Client: The target is HEAT repeat domain-containing protein from Eubacterium sp. AF19-12LB, possibly just one domain of it. Target sequence: MKHEKVEFTKINIYAVLYNLGRKEYFDNLVSMLNSKKYQNRNSVVNSLNDIANEDNKDMIINLLLEHKKKETAMSVIYTINDVIKEIEEMDDDDEESDE
The parent to begin with is a 67-residue minibinder: SNDNRIIVLSAIETVRELIPDPRQVAAIEVKFNEIKEESEKLPLTPNQVLRMIKRAIEEVIRAIEAQ

Folding the sequences together gives this model.
């Protein structure tokens, strides 16, 4: 119980610090995909979506695809699929105008 | 609730560990203690407390770095 909430809190702080320019926390965030609790793994997948940008999007998609191969929780698999779709659409929205 | 207290205390420990600038840490801790007090007065969910924590970190760091 308490350990689960500590992991949950760390996941979210790593993501916020990364978005503020502290890129060194990316590896900490990704390492939390090894959490024994699927809810925390799901939180990592959502946090990777939150930090996705033009510079890191291909790396994030590749990491998610690689993790999906070994992921057993269907809710996390579905979240991975949704996040990859959202990340891919991030640039397409800018280019989708008829111009 | 007990979950919200754990989240805030863990956030304080995490910020102390990860953020090297003591001005940022001190200002963030003030905000986190305010969040803890509010969570004791209101029935906040863990997700609400976490959003408040993330916003506090962003606001403090951006404000100090903009100086």
């Amino acid at each position: 119980m308490k350990h689960e909430k500590v992991e949950f809190t760390k996941i979210n702080i790593y993501a916020v610090l990364y978005n503020l320019g502290r890129k060194e926390y990316f590896d900490n965030l990704v390492s939390m995909l090894n959490s024994k609790k699927y809810q925390n793994r799901n939180s990592v997948v959502n946090s990777l979506n939150d930090i996705a940008n033009e510079d890191n999007k291909d790396m994030i998609i590749n990491l998610l695809l690689e993790h999906k191969k070994k992921e057993t929780a269907m809710s996390v698999i579905y979240t991975i699929n949704d996040v990859i779709k959202e990340i891919e659409e991030m640039d397409d929205d800018d280019e989708e105008s008829d111009e | 609730s007990n979950d919200n207290r754990i989240i805030v205390l863990s956030a304080i420990e995490t910020v102390r560990e990860l953020i090297p600038d003591p001005r940022q840490v001190a200002a963030i801790e003030v905000k986190f203690n305010e969040i803890k007090e509010e969570s004791e007065k209101l029935p906040l969910t863990p997700n609400q407390v976490l959003r408040m924590i993330k916003r506090a970190i962003e606001e403090v760091i951006r404000a100090i770095e903009a100086q």
The structures are modelled, and every change in binding discussed here is a computed estimate, not a laboratory result. The first trial puts phenylalanine in place of Ile57 and arginine in place of Ile61, both in the binder's third helix. What happens?

Consultant: In the parent, Ile57 packs against the target's Ile13 and Val16, and Ile61 against its Leu20. The pair is predicted to weaken binding greatly, so the parent stays. Neither new side chain is placed with confidence. A likely reason is that arginine brings charge to greasy Leu20, though the two mutations can't be separated.

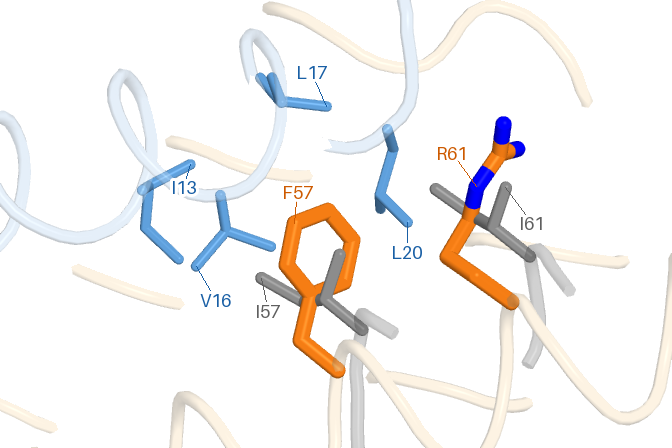
Close-up of phenylalanine in place of Ile57 and arginine in place of Ile61, with old side chains gray, new ones orange, and the target's Ile13, Val16, Leu17 and Leu20 blue. In every panel, a dashed line is a polar contact in that particular model; the text follows the consensus of the predictions, so the two can differ.

Client: Next, threonine in place of Ile19, in the loop after helix 1, with tryptophan in place of Leu50 in helix 3?

Consultant: Ile19 rests on the target's Leu17, while Leu50 covers Phe8 and Asn12. Binding is again predicted to weaken greatly, and the parent is kept. Trp50 does reach Phe8, Asn12 and also Thr9, and the binder's Ser10 gains a hydrogen bond to Thr9. But Thr19 holds no steady contact, and the binder's Ile6 loses Lys2. Perhaps the smaller, more polar threonine covers Leu17 poorly.

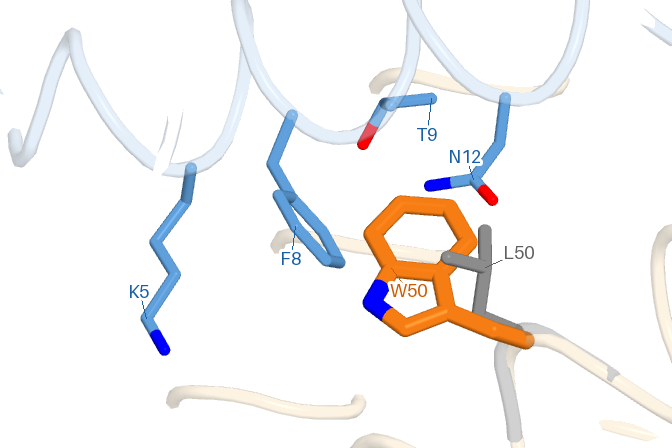
Close-up of tryptophan in place of Leu50, with the target's Lys5, Phe8, Thr9 and Asn12.

Client: The same two positions, now with phenylalanine in place of Ile19 and lysine in place of Leu50?

Consultant: The old contacts are the same: Leu17 for Ile19, Phe8 and Asn12 for Leu50. This trial, too, is predicted to weaken binding by a large margin, leaving the parent unchanged. The model can't settle either new side chain. Lysine's charge probably suits the aromatic, greasy face of Phe8 less well than leucine did, but phenylalanine may share the blame.

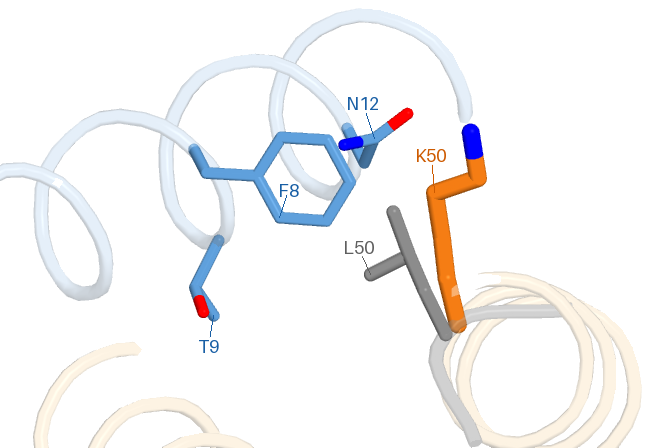
Close-up of lysine in place of Leu50, with the target's Phe8, Thr9 and Asn12.

Client: What about glutamate in place of Asp3, near the start of helix 1, and glutamine in place of Ile57?

Consultant: Asp3 lies against the target's Lys5, and Ile57 sits on Ile13 and Val16. The prediction is a large loss of binding, so neither mutation is carried forward. Both new residues lack a dependable position. Glutamine is polar where the target offers two greasy side chains, which may be the main problem.

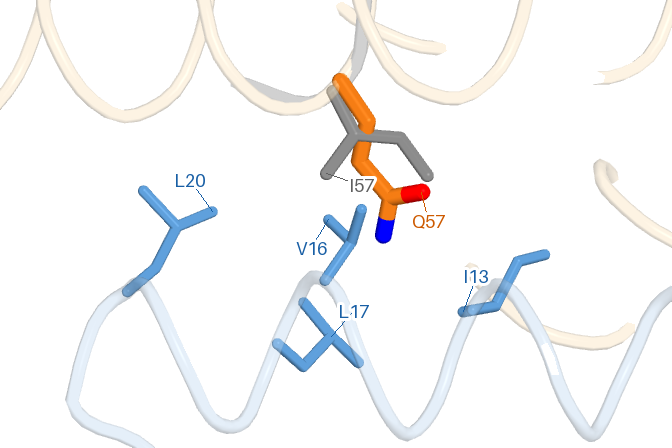
Close-up of glutamine in place of Ile57, laid onto the earlier design's pose, with the target's Ile13, Val16, Leu17 and Leu20.

Client: Then alanine in place of Asp3, together with lysine in place of Ala11, further along helix 1?

Consultant: Asp3 touches Lys5; Ala11 only grazes the target's Thr9 and Ile13. Together the mutations are predicted to weaken binding greatly, and the parent stands. Neither replacement is modelled with confidence. One plausible cause is a long, charged side chain arriving where small alanine sat near Ile13, but the trial can't isolate it.

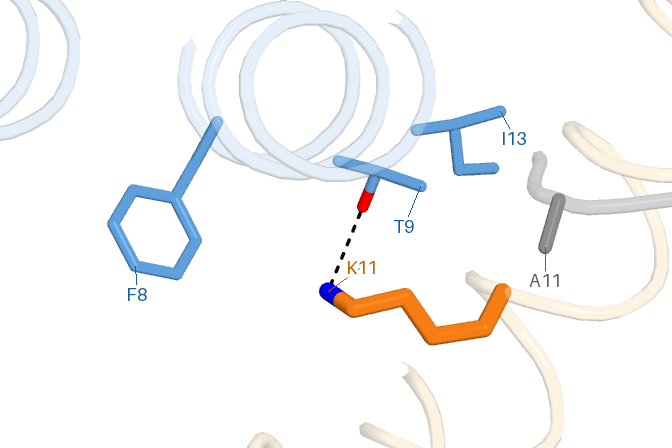
Close-up of lysine in place of Ala11, with the target's Phe8, Thr9 and Ile13.

Client: Back in helix 3, how does tyrosine in place of Ile57 fare with phenylalanine in place of Glu58?

Consultant: Ile57 packs on Ile13 and Val16, and its neighbor Glu58 lies along Leu20. Predicted binding falls sharply; the parent remains. The model gives no reliable placement for either aromatic ring. Both are bulkier than what they replace, so crowding is a reasonable guess, with no way to say which matters more.

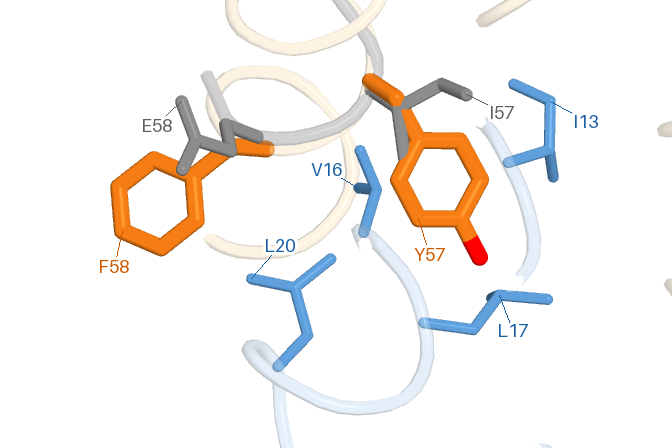
Close-up of tyrosine in place of Ile57 and phenylalanine in place of Glu58, with the target's Ile13, Val16, Leu17 and Leu20.

Client: Arginine in place of Lys54 and lysine in place of Glu58?

Consultant: Lys54 hydrogen-bonds to the target's Asn12 and also packs on Val16. Glu58 covers Leu20. This pair is predicted to leave binding about unchanged, and the parent is retained. Arg54 keeps the Asn12 hydrogen bond but loses Val16. Lys58 gives up Leu20 for a salt bridge with the target's Asp98, and the binder's Leu50 picks up Thr9. These gains and losses may roughly cancel.

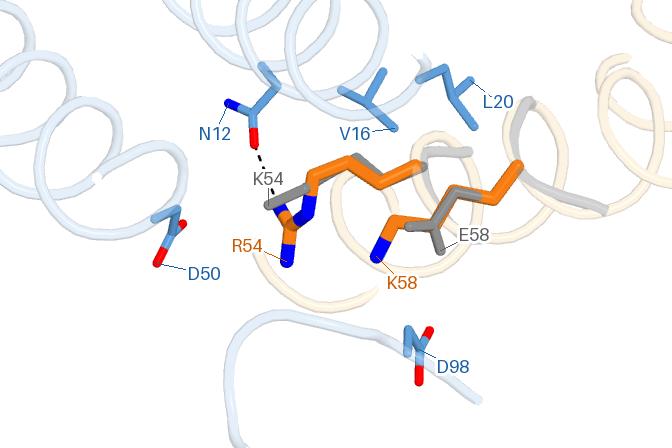
Close-up of arginine in place of Lys54 and lysine in place of Glu58, with the target's Asn12, Val16, Leu20, Asp50 and Asp98.

Client: Now helix 2: glutamate in place of Gln24 and leucine in place of Lys36?

Consultant: Neither old residue has a steady contact with the target. The combination is predicted to strengthen binding, so both mutations are carried forward into a new parent. Glu24 forms a salt bridge with the target's Arg22, while Leu36 still touches nothing there. Opposite charges meeting at Arg22 are the likeliest reason, although Leu36 could help indirectly. The gain comes despite Ser10 losing Thr9 and Leu18 losing Leu17.

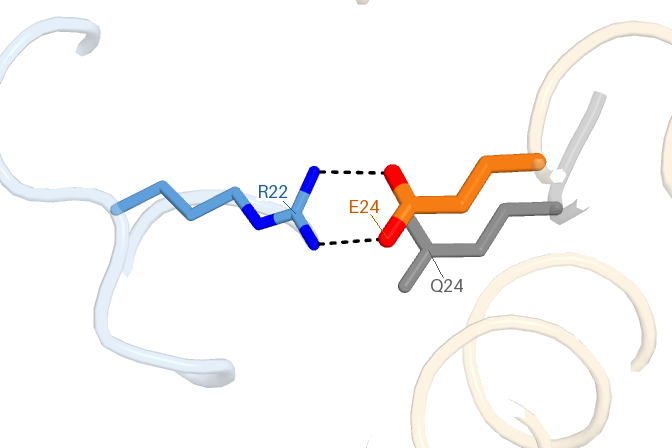
Close-up of glutamate in place of Gln24, with the target's Arg22.

Client: From that parent, lysine in place of Glu24 and phenylalanine in place of Arg62, near the end of helix 3?

Consultant: Glu24 holds its salt bridge with Arg22, and Arg62 packs on Leu20. The trial is predicted to weaken binding, and the parent keeps its place. Phe62 still covers Leu20, and Leu18 regains Leu17. Lys24, however, has no steady contact, Ile61 leaves Arg22, and the binder's Glu65 loses its own salt bridge there. Losing negative charge beside Arg22 probably costs most.

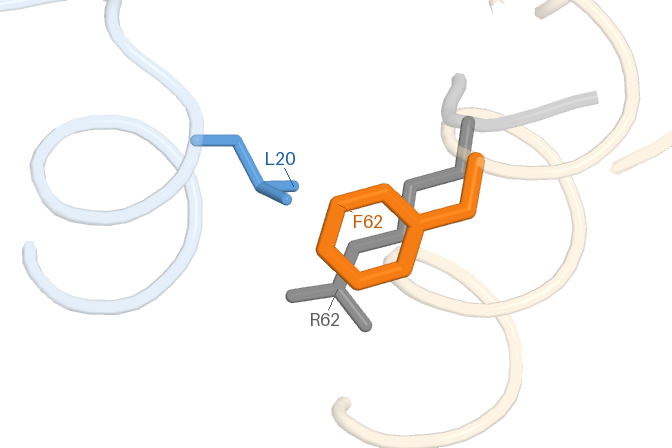
Close-up of phenylalanine in place of Arg62, with the target's Leu20.

Client: Valine in place of Ile7 in helix 1, plus asparagine in place of Ile61?

Consultant: Ile7 makes only light contact with Lys5 and Thr9; Ile61 packs on Leu20 and Arg22. Binding is predicted to weaken, so the parent is unchanged. Val7 makes the same light contacts. Asn61 keeps Leu20 but loses Arg22, Arg62 comes off Leu20, and Glu65 drops its salt bridge. Asparagine is smaller and more polar than isoleucine, which may suit Leu20 poorly.

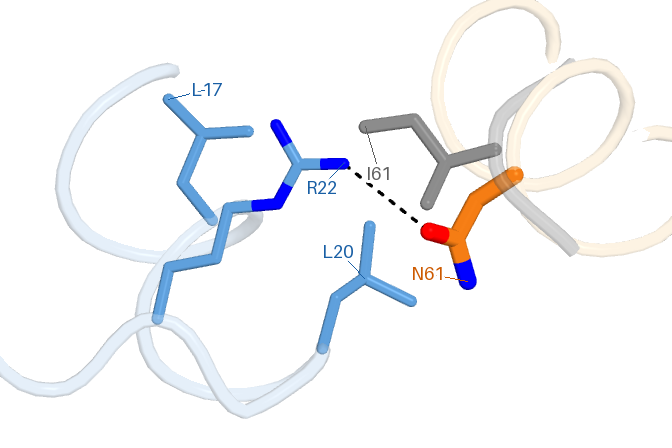
Close-up of asparagine in place of Ile61, with the target's Leu17, Leu20 and Arg22.

Client: And arginine in place of Ile61 with glutamine in place of Glu65?

Consultant: Ile61 covers Leu20 and Arg22, and Glu65 forms a salt bridge with Arg22. A large weakening is predicted, and the parent holds. Arg61 still lies on Leu20 but now sits near Arg22 with the same charge. Gln65 merely brushes Leu20, and Arg62 loses that residue. The two changes together turn the charge balance against Arg22, a probable cause.

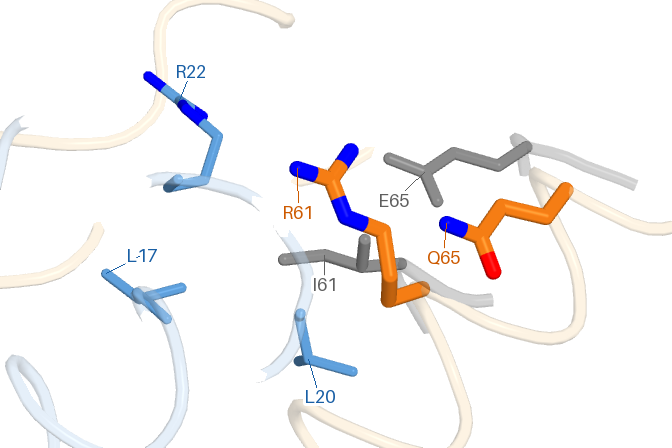
Close-up of arginine in place of Ile61 and glutamine in place of Glu65, with the target's Leu17, Leu20 and Arg22.

Client: Glutamate in place of Ile6 in helix 1, alongside tyrosine in place of Ile19?

Consultant: Ile6 packs on the target's Lys2, Ile19 on Leu17. The pair is predicted to weaken binding greatly, and neither mutation is kept. Yet both new residues hold the old contacts, Ser10 gains Thr9, and the binder's Glu17 gains a salt bridge with Lys10. The contacts don't explain this result.

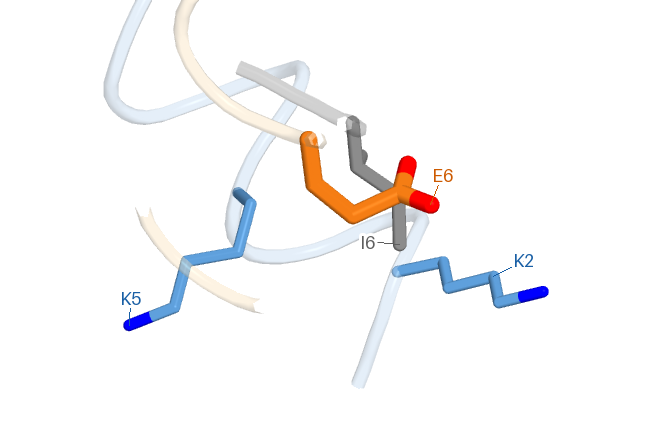
Close-up of glutamate in place of Ile6, with the target's Lys2 and Lys5.

Client: Tyrosine in place of Asp3 and leucine in place of Ile7?

Consultant: Asp3 sits against Lys5, and Ile7 lightly touches Lys5 and Thr9. Binding is predicted to stay about the same; the parent is not replaced. Tyr3 has no steady contact, and Leu7 lightly meets Phe8 and Thr9. Elsewhere Ser10 trades Val6 for Thr9, Glu17 pairs with Lys10, and Leu18 reaches Leu17. Those gains may make up for the lost contact with Lys5.

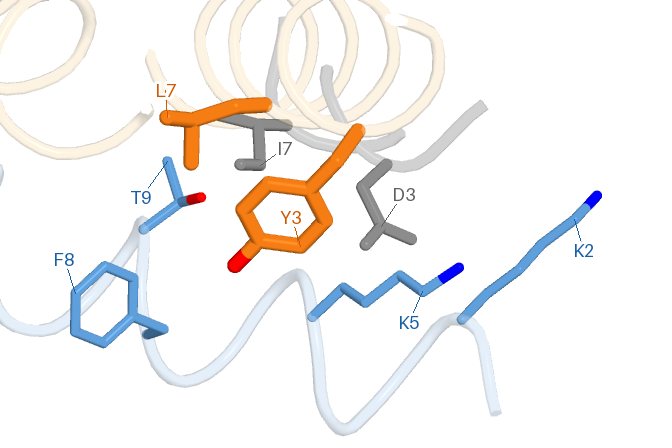
Close-up of tyrosine in place of Asp3 and leucine in place of Ile7, with the target's Lys2, Lys5, Phe8 and Thr9.

Client: Glutamate in place of Asp3 again, this time with tyrosine in place of Leu42 in a loop?

Consultant: Asp3 touches Lys5, while Leu42 has no steady target contact. The model sees little difference in binding, so the parent continues. Glu3 stays on Lys5 and adds a salt bridge; Tyr42 touches nothing steadily. Leu18 gains Leu17 as Ser10 loses Val6. The added charge pairing at Lys5 seems to be worth little here.

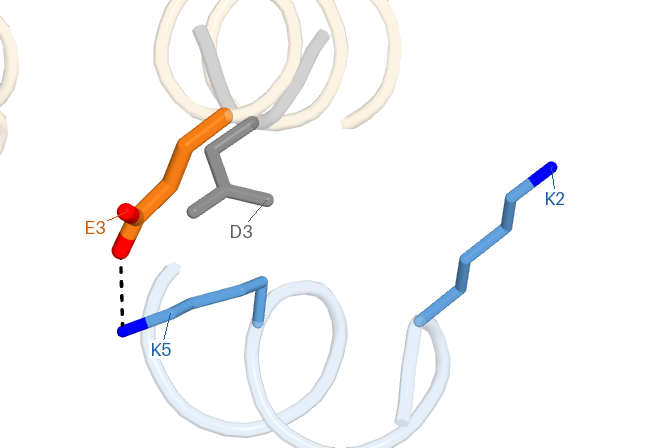
Close-up of glutamate in place of Asp3, with the target's Lys2 and Lys5.

Client: Valine in place of Ile7, with proline in place of Ile57?

Consultant: Ile7 has its light contacts with Lys5 and Thr9, and Ile57 its packing on Ile13 and Val16. Binding is predicted to weaken greatly, and the parent stays. Val7 behaves like isoleucine, but Pro57 only skims Val16 and Leu20. Ile6 gains Lys5 and Ser10 gains Thr9, without rescuing the design. Proline tends to disrupt a helix, a likely reason here.

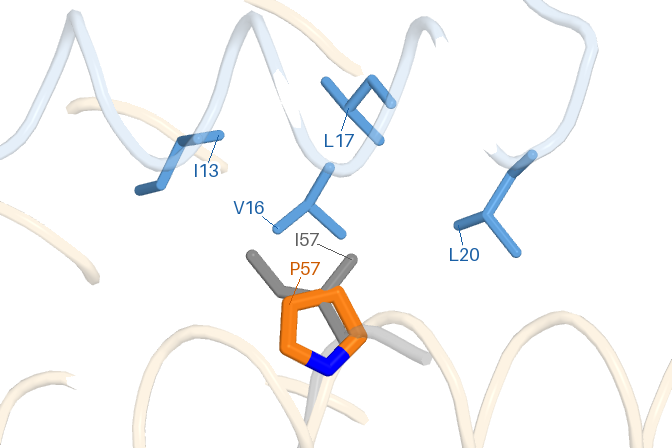
Close-up of proline in place of Ile57, with the target's Ile13, Val16, Leu17 and Leu20.

Client: Alanine in place of Leu18, at the end of helix 1, and lysine in place of Glu24?

Consultant: Leu18 packs on the target's Tyr14 and Tyr25, and its backbone hydrogen-bonds to Tyr25. Glu24 pairs with Arg22. This trial is predicted to weaken binding, leaving the parent in place. Ala18 keeps the backbone bond and touches Tyr25 but loses Tyr14. Lys24 sits near like-charged Arg22, and Ile61 loses Arg22, though the binder's Ile53 gains Ile13. Less greasy surface and the reversed charge could each contribute.

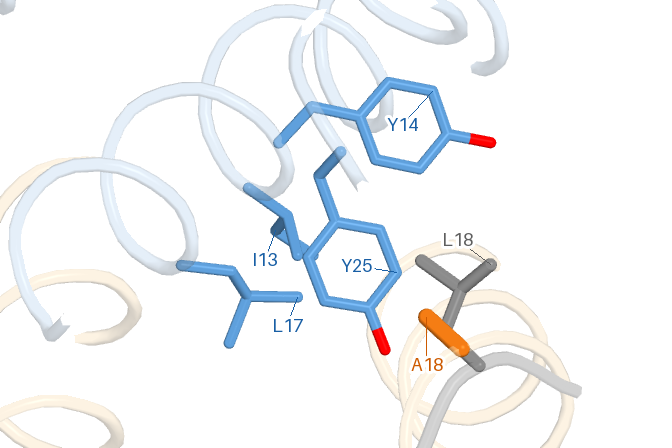
Close-up of alanine in place of Leu18, with the target's Ile13, Tyr14, Leu17 and Tyr25.

Client: Serine in place of Lys54 and tyrosine in place of Ile57?

Consultant: Lys54 packs on Val16 in this parent, and Ile57 on Ile13 and Val16. The prediction is much weaker binding, so the parent is kept. Neither new residue has a trustworthy position. Serine is too short to replace lysine's reach, and tyrosine is bulkier than isoleucine; the trial doesn't separate these possible causes.

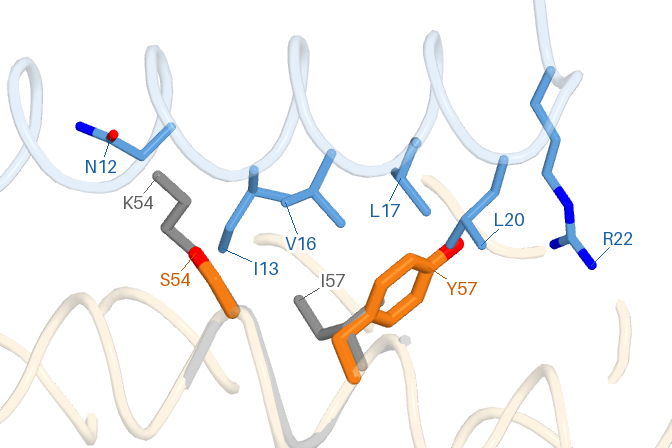
Close-up of serine in place of Lys54 and tyrosine in place of Ile57, laid onto the earlier design's pose, with the target's Asn12, Ile13, Val16, Leu17, Leu20 and Arg22.

Client: Glycine in place of Ala27 in helix 2, with alanine in place of Leu50?

Consultant: Ala27 has no steady target contact, and Leu50 packs on Phe8 and Asn12. Together they are predicted to strengthen binding, and both join the parent. Ala50 still touches Phe8 and Asn12. Ile7 now packs on Lys5 and Phe8, and the binder's Pro46 reaches Phe8 as well. A smaller residue at 50 may let these neighbors come closer, but Gly27, which still has no contact, can't be ruled out as a contributor.

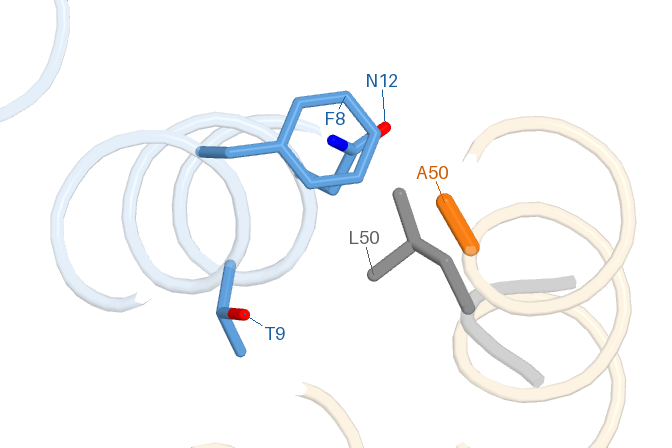
Close-up of alanine in place of Leu50, with the target's Phe8, Thr9 and Asn12.

Client: Which design is best overall, then?

Consultant: The last parent, with Glu24, Gly27, Leu36 and Ala50. It is predicted to bind far more strongly than the starting design. Its sequence: SNDNRIIVLSAIETVRELIPDPREVAGIEVKFNEILEESEKLPLTPNQVARMIKRAIEEVIRAIEAQ

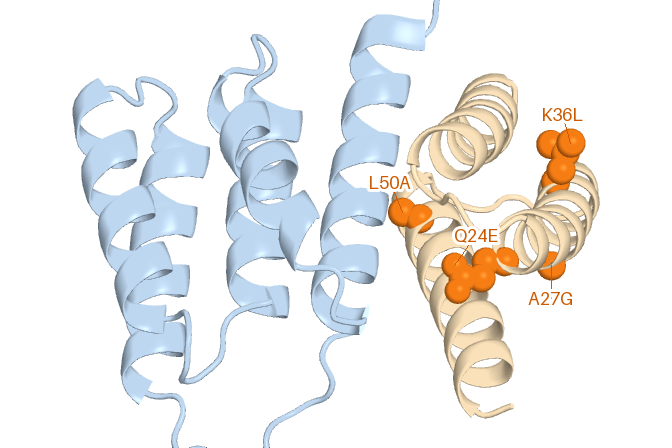
The whole final complex, with the target pale blue, the binder pale orange, and the side chains that differ from the start shown as orange spheres.

Client: What does this target want from a binder?

Consultant: The predictions favor a greasy stripe along helix 3. Position 57 should stay isoleucine against Ile13 and Val16: phenylalanine, tyrosine, glutamine and proline all come with large predicted losses, though always beside another mutation. Position 61 also favors isoleucine, on Leu20 and Arg22; arginine and asparagine both accompany weaker predictions.

Around Arg22, negative charge is favored at 24 and 65, and lysine at 24 is best avoided. At 54, a long, positively charged side chain can hydrogen-bond to Asn12; arginine appears tolerated, serine doubtful.

Near Phe8, small alanine at 50 looks better than leucine, while tryptophan and lysine appear in much weaker designs. At the end of helix 1, leucine at 18 suits Tyr14 and Tyr25. Isoleucine at 19 is the safer choice, since threonine, phenylalanine and tyrosine all come with large losses, never tested alone.

Position 3 is more forgiving: glutamate and tyrosine each appear in a trial with little predicted change. Effort is better spent on the helix 3 stripe and the charges facing Arg22.